# Editing a minibinder against a GPW/gp25 family protein

A helix that exposes leucines and alanines among polar residues poses a mixed chemical problem. A partner must cover the nonpolar surface without stranding the hydrogen-bonding groups that it cuts off from water. The site studied here, on a bacterial GPW/gp25 family protein, combined such a helix with neighboring strands.

Target sequence: MLFAADADDIRQAILLILQTAPGERVMLPGFGCRINELVFAAGNAATRSLAELYVKQALDRWEPRIQLLAVNTTIAPALPQCLQIAVDYLIRDRNRPDNLVYPFYLK

Starting minibinder, 67 residues: DDLEYLFTLRQVTEDGDEIFWFYFRDKNGNLVAYAIKIDPDGNVYILDDDDYDGKIVDMEVFYPDDQ

Predicted structure:
Amino acid sequence: MLFAADADDIRQAILLILQTAPGERVMLPGFGCRINELVFAAGNAATRSLAELYVKQALDRWEPRIQLLAVNTTIAPALPQCLQIAVDYLIRDRNRPDNLVYPFYLK
Amino acid sequence: DDLEYLFTLRQVTEDGDEIFWFYFRDKNGNLVAYAIKIDPDGNVYILDDDDYDGKIVDMEVFYPDDQ
């Protein structure tokens, strides 16, 4: 079923975008997500909200096959340096909602 | 006081609250932010504990030169 393969490809592309810092790709220096600028920030609501903005900006720019529906950050008490970034999105071609959680580590 | 204003972030939660974040950088390069919340009834709250739980369904950024 081709749409399932497309969904996996989209998920991998999202993860690649979020994991790549701008400037890491020589031929495409704007590609990626600014979230790594927050690695030394305090794990507070201001940092969480800025992380949410950076995720939205990156995905809106670099993954046109989705529409971002919602973003939410949480910090598990057991892992205070880990921002759990939940992304809800719509796969446009199939009008299909999907989601993923990206763990981002502060330090 | 050496705070440099950076931008304002407006977030809308799933429940219809608006959260306005005002971001600054201090002289040491640290990020400093202040926030207010406006609920759907128009009540205004100053967020002082940094914790707000809610899905963000919309966001808009305002840079100082755009306004």

All structures and binding outcomes here were computed, not measured. Each trial applied edits to the best design so far, called the reference, and was compared with it.

## Trial 1: G54H+K55Y+I56D+M59I

In a binder loop, G54 grazed target N72, K55 lay against target A70 and N72 and formed a salt bridge with D88, and I56 shared a backbone hydrogen bond with target V71. On binder strand 5, M59 covered target E52, L53 and K56.

Predicted binding was much weaker, and the starting design stayed the reference. No reliable complex emerged. A charge at position 56 or a shorter, branched residue at 59 may have disturbed the fit.

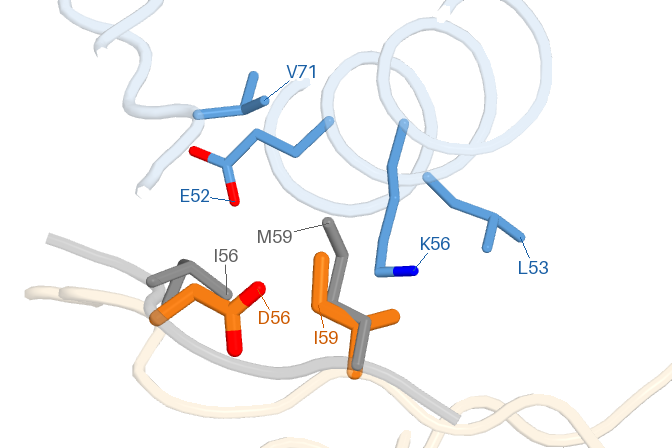
Binder edits I56D and M59I with target E52, L53, K56 and V71, showing old side chains in gray, new ones in orange and target residues in blue. Only one of the repeated predictions is pictured each time, with dashes for its possible hydrogen bonds; the text counts only contacts that most of the models share.

## Trial 2: F7L+D53N+G54A+K55Y

Binder F7, on strand 1, rested on target L50. In the loop, D53 and G54 brushed target R48 and N72 respectively, while K55 contacted target A70, N72 and D88.

The calculation favored this variant, which became the reference. Binder L7 still met target L50, and N53 and A54 remained peripheral. Y55 lay against target A70 and N72, replacing the salt bridge to D88 with a hydrogen bond. Elsewhere, binder L31 reached target L50, binder Y63 hydrogen-bonded to target Q57, and the I56 backbone switched from target V71 to N72. Tyrosine plausibly suited this spot by offering a broad ring with a polar tip, but K55Y had also appeared in trial 1, and no edit could be credited alone.

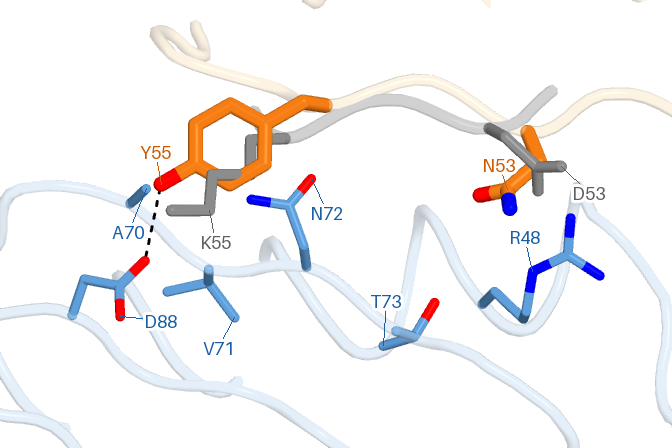
Binder edits K55Y and D53N with target R48, A70, V71, N72, T73 and D88.

## Trial 3: L9S+Q11T+Y23V+N53A

On binder strand 1, L9 covered target S49 and L53, and Q11 hydrogen-bonded to target S49 and E52. On strand 2, Y23 nestled against target A46 and L50 and hydrogen-bonded to their backbone. Binder N53 skimmed target R48 and T73.

The variant was far less likely to bind, by the model, and was discarded. Its placement was uncertain. Shortening three helix-facing side chains probably removed both nonpolar cover and the reach needed for hydrogen bonds.

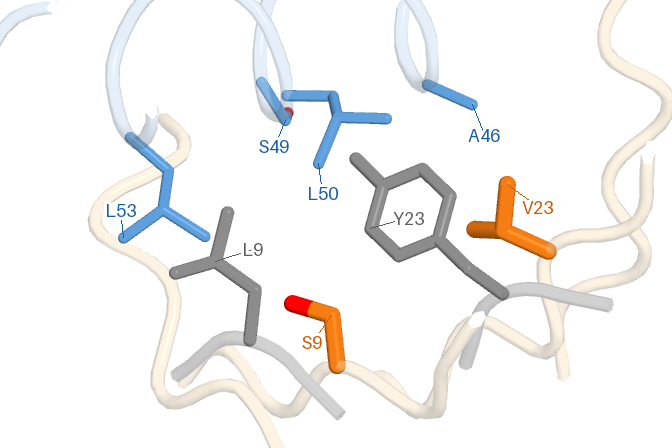
Binder edits Y23V and L9S with target A46, S49, L50 and L53.

## Trial 4: W21L+D49Q

Binder W21, on strand 2, spread over target A45, A46 and S49 and hydrogen-bonded to that serine. Loop residue D49 shared a backbone hydrogen bond with target A45.

The pair was strongly disfavored by the calculation, leaving the reference unchanged. L21 made no lasting contact, and Q49 lay against target N44. Leucine has neither tryptophan's broad ring nor its NH donor, which may explain much of the loss.

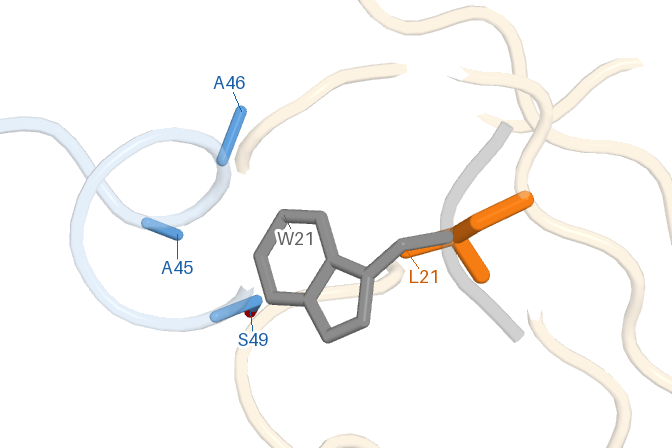
Binder edit W21L with target A45, A46 and S49.

## Trial 5: L9A+A33R+Y55F+V57T

Binder L9 touched target S49 and L53, and Y55 engaged target A70, N72 and D88. A33 on strand 3 and V57 on strand 5 only grazed target A46 and L69 respectively.

This was a much poorer predicted binder and was dropped. With no dependable complex, chemistry offered the only clues: alanine would cover less of the helix, and phenylalanine lacked a hydroxyl to offer target D88.

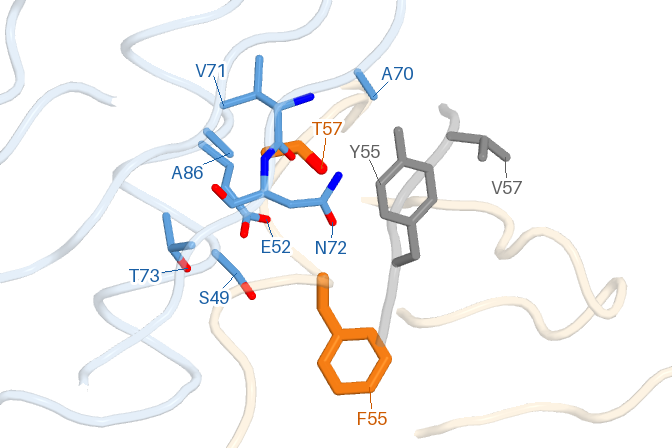
Binder edits Y55F and V57T, overlaid on the reference pose, with target S49, E52, A70, V71, N72, T73 and A86.

## Trial 6: D1S+D48E

Binder D1 sat at the amino terminus and D48 in a loop. Neither touched the target consistently.

Predicted binding was stronger, and both edits were carried into the new reference. S1 and E48 also made no persistent contact, so the interface did not explain the gain. One edit removed a negative charge and the other lengthened an acidic side chain, but their effects were not separated.

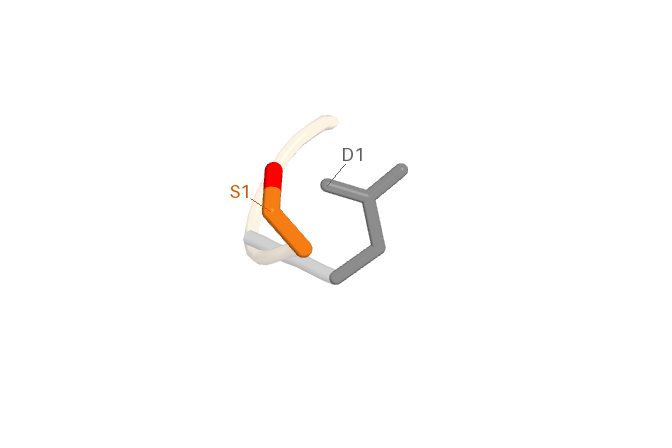
Binder edit D1S, with no target residue near enough to be drawn.

## Trial 7: L9F+A33K+V57T+M59Q

Binder L9 and M59 both contacted target L53, with L9 also meeting target S49, and M59 target E52 and K56. Binder A33 and V57 lightly touched target A46 and L69 respectively.

The calculation heavily disfavored the set, and the reference stood. No convincing arrangement was found. A rigid ring at position 9 and a polar amide at 59 may have spoiled the nonpolar fit around target L53.

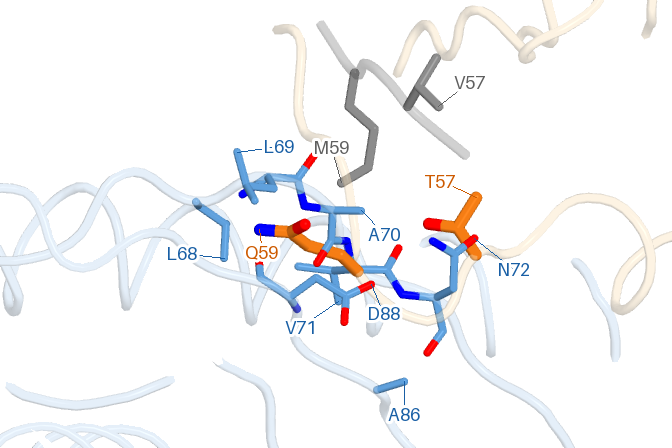
Binder edits M59Q and V57T, overlaid on the reference pose, with target L68, L69, A70, V71, N72, A86 and D88.

## Trial 8: A33M+I56W

Binder A33 just reached target A46, while I56 hydrogen-bonded through its backbone to target N72.

By the model, binding became much less likely, and neither edit was kept. The binder could not be placed reliably. Both edits added bulk, so crowding near the helix or a reshaped loop were possible causes.

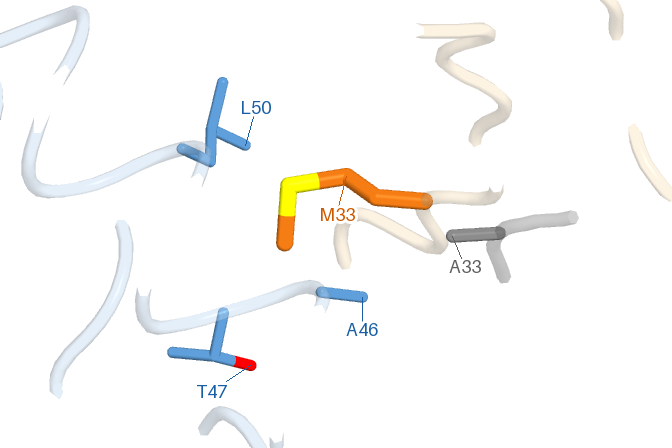
Binder edit A33M, overlaid on the reference pose, with target A46, T47 and L50.

## Trial 9: Y23F+Y63D

Binder Y23 lay against target A46 and L50 and bonded to their backbone. Y63, in the loop after strand 5, hydrogen-bonded to target Q57.

Predicted binding was far weaker, so the reference was retained. No trustworthy structure resulted. Phenylalanine kept the ring but lost the hydroxyl, suggesting a role for that group, although the short, charged aspartate at 63 could equally have been responsible.

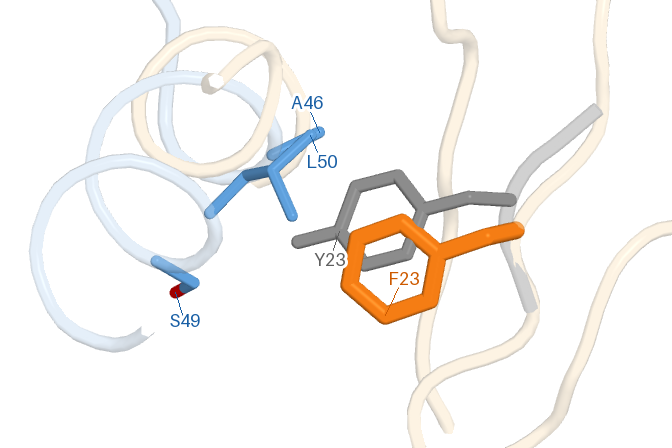
Binder edit Y23F, overlaid on the reference pose, with target A46, S49 and L50.

## Trial 10: Q11N+I56M

Binder Q11 bridged target S49 and E52 with hydrogen bonds, and the I56 backbone bonded to target N72.

The result was a far poorer predicted binder and was set aside. M56 preserved the backbone bond, but N11 reached only target S49. The hydrogen bonds from binder W21 to target S49 and from binder Y55 to target D88 also disappeared. Asparagine, one methylene shorter than glutamine, was apparently unable to span both partners.

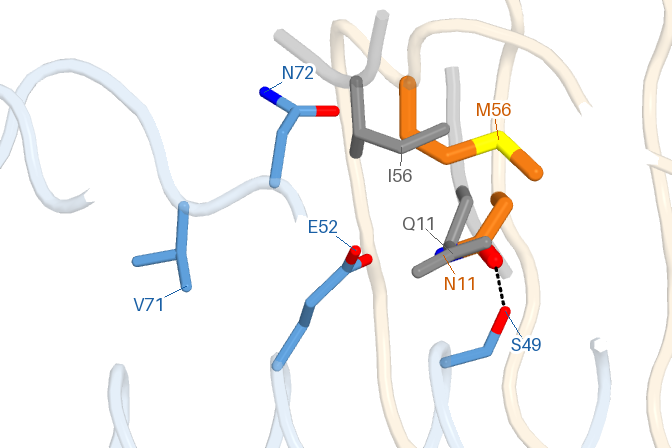
Binder edits I56M and Q11N with target S49, E52, V71 and N72.

## Trial 11: W21L+Y55P

Both original aromatics combined packing with a hydrogen bond: binder W21 at target A45, A46 and S49, and binder Y55 at target A70, N72 and D88.

These edits were sharply disfavored by the calculation and were not adopted. L21 touched target A46 and S49 without a hydrogen bond, and P55 merely brushed target N72. Binder Y52 gained contact with target A45, seemingly too little to offset two lost rings and their polar groups.

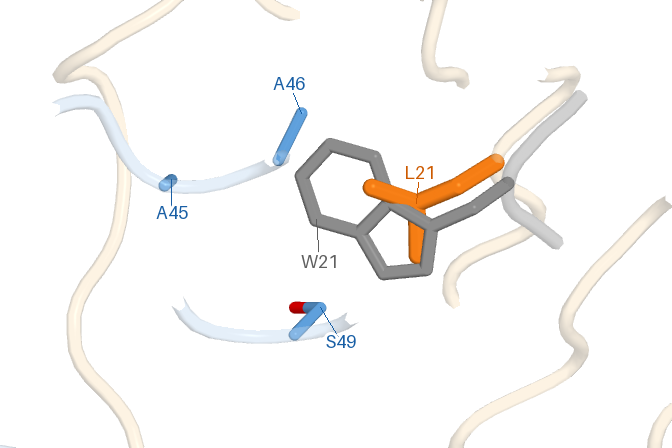
Binder edit W21L with target A45, A46 and S49.

## Trial 12: L31I+A33Y

On binder strand 3, L31 leaned on target L50 and A33 grazed target A46.

The variant was much less likely to bind, by the model, and the reference held. Y33 settled against target A46, but I31 lost steady contact, and binder Y23 lost its hydrogen bond to the target L50 backbone. The added ring may have disturbed Y23, while isoleucine's earlier branch may have shortened the reach of position 31.

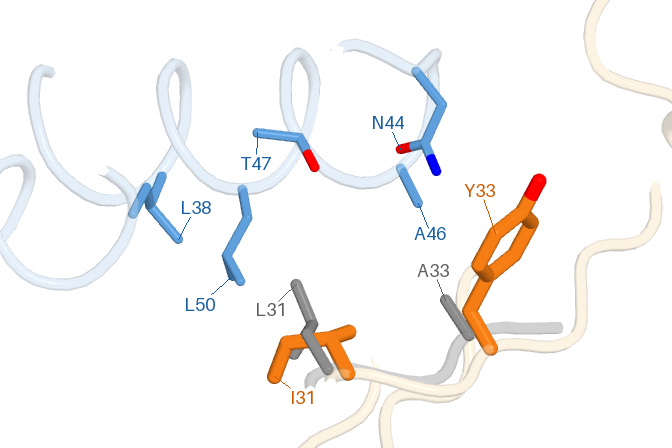
Binder edits L31I and A33Y with target L38, N44, A46, T47 and L50.

## Trial 13: Y52L+I56L

Binder loop residues Y52 and I56 used their backbones to hydrogen-bond to target R48 and N72 respectively.

Predicted binding was much weaker, and the edits were dropped. L56 kept its bond, whereas L52 only skimmed target R48. Side chains can position a backbone, so these replacements may have altered how the loop sat.

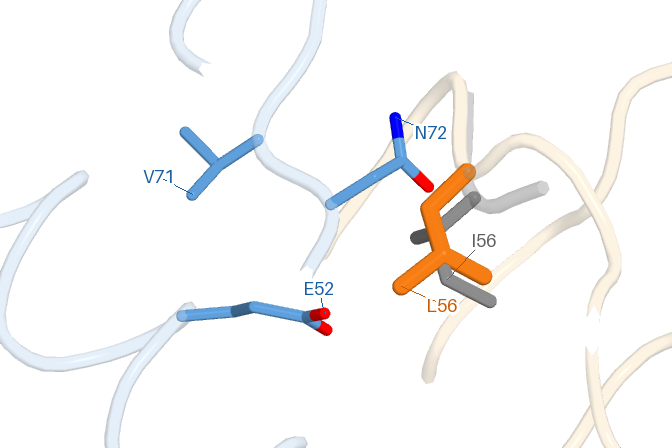
Binder edit I56L with target E52, V71 and N72.

## Trial 14: L9W+L31K

Binder L9 covered target S49 and L53, and binder L31 met target L50.

The calculation strongly disfavored this pair, and the reference remained. The model gave no credible complex. Tryptophan may have been too large at position 9, and lysine would have brought a charge toward a nonpolar patch.

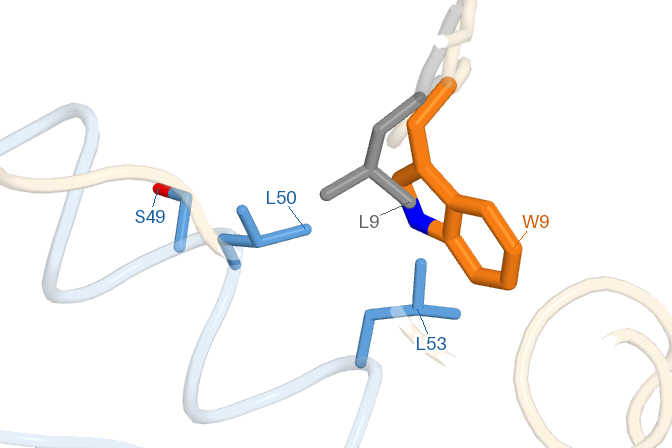
Binder edit L9W, overlaid on the reference pose, with target S49, L50 and L53.

## Trial 15: L9W+Y23H+Y52R+I56E

Binder L9 contacted target S49 and L53, and Y23 engaged target A46 and L50. The backbones of binder Y52 and I56 bonded to target R48 and N72.

This was a much poorer predicted binder and was not kept. The binder shifted, placing W9 against target L53 and K56, and H23 against target S49 and L50 with a hydrogen bond to the serine. R52 formed a salt bridge with target E52 but approached the like charge of target R48. E56 paired with target K56 and bonded to the target L69 backbone. Meanwhile, binder Q11 lost its hydrogen bonds and W21 left target A45. The new salt bridges apparently could not compensate for disrupting the original fit.

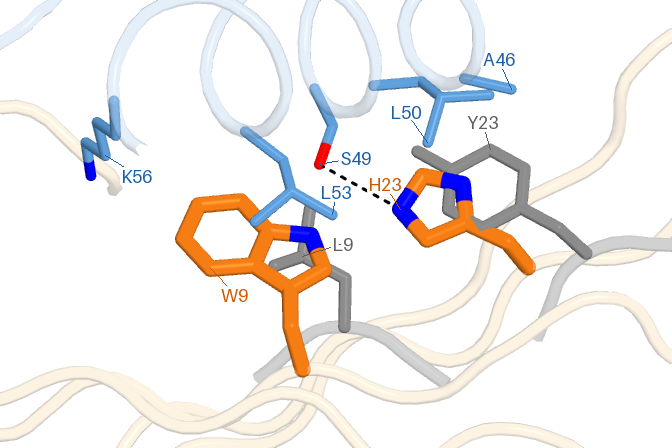
Binder edits Y23H and L9W with target A46, S49, L50, L53 and K56.

## Trial 16: Y23K+L31I+I56Y+V57A

Binder Y23 engaged target A46 and L50, and L31 also touched that leucine. The I56 backbone bonded to target N72, while V57 brushed target L69.

The model rated binding far less likely, so the reference was unchanged. No clear binding geometry emerged. Losing the tyrosine ring and reshaping position 31 may have uncovered target L50.

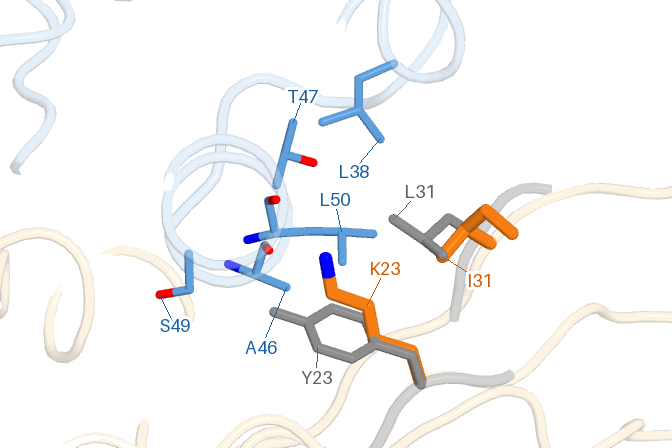
Binder edits Y23K and L31I, overlaid on the reference pose, with target L38, A46, T47, S49 and L50.

## Trial 17: V61A+Y63F

Binder V61, on strand 5, rested against target L53, and Y63 hydrogen-bonded to target Q57.

Predicted binding was far weaker, and the variant was discarded. Its contacts could not be assigned with confidence. The edits removed only two methyl groups and a hydroxyl, suggesting that nonpolar cover of target L53, the bond to Q57, or both mattered.

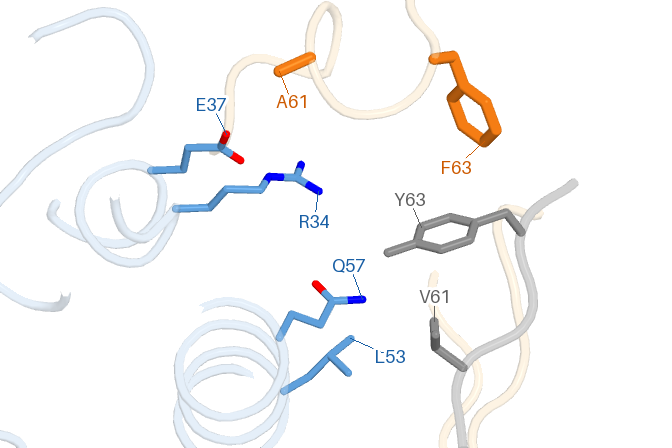
Binder edits V61A and Y63F, overlaid on the reference pose, with target R34, E37, L53 and Q57.

## The final design: D1S+F7L+D48E+D53N+G54A+K55Y

The best design combined the edits of trials 2 and 6, and its predicted binding was much stronger than that of the start, with a confidently modeled interface.

Final sequence: SDLEYLLTLRQVTEDGDEIFWFYFRDKNGNLVAYAIKIDPDGNVYILEDDDYNAYIVDMEVFYPDDQ

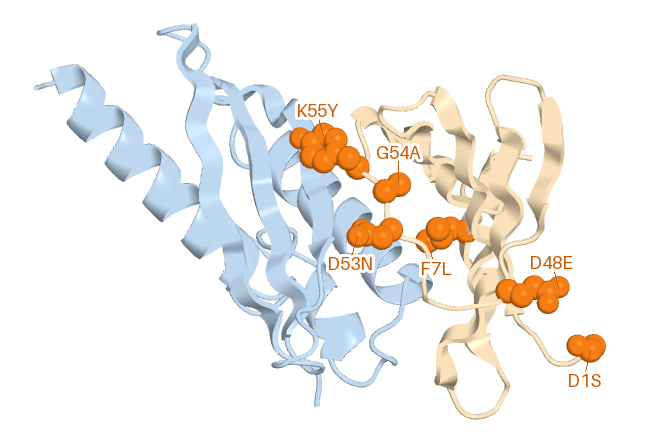
The whole final complex, with the target pale blue, the binder pale orange and side chains that differ from the start as orange spheres.

## What this target wants from a binder

The predictions favored medium-sized nonpolar side chains over the helix leucines: binder L7 and L31 at target L50, and binder L9, M59 and V61 at target L53. They also favored aromatics able to hydrogen-bond: W21 at target S49, Y23 at the target A46 and L50 backbone, Y55 at target D88 and Y63 at target Q57. Binder Q11 supplied an amide long enough to bridge target S49 and E52, while Y52 and I56 presented their backbones to target R48 and N72.

The calculation disfavored variants that shrank or enlarged binder L9, added bulk at A33, replaced I56, stripped polar groups from the interface aromatics or put charges near the target leucines. Because edits always came in groups, these preferences remained inferences. Together they pointed toward close nonpolar packing with hydrogen bonds preserved alongside it.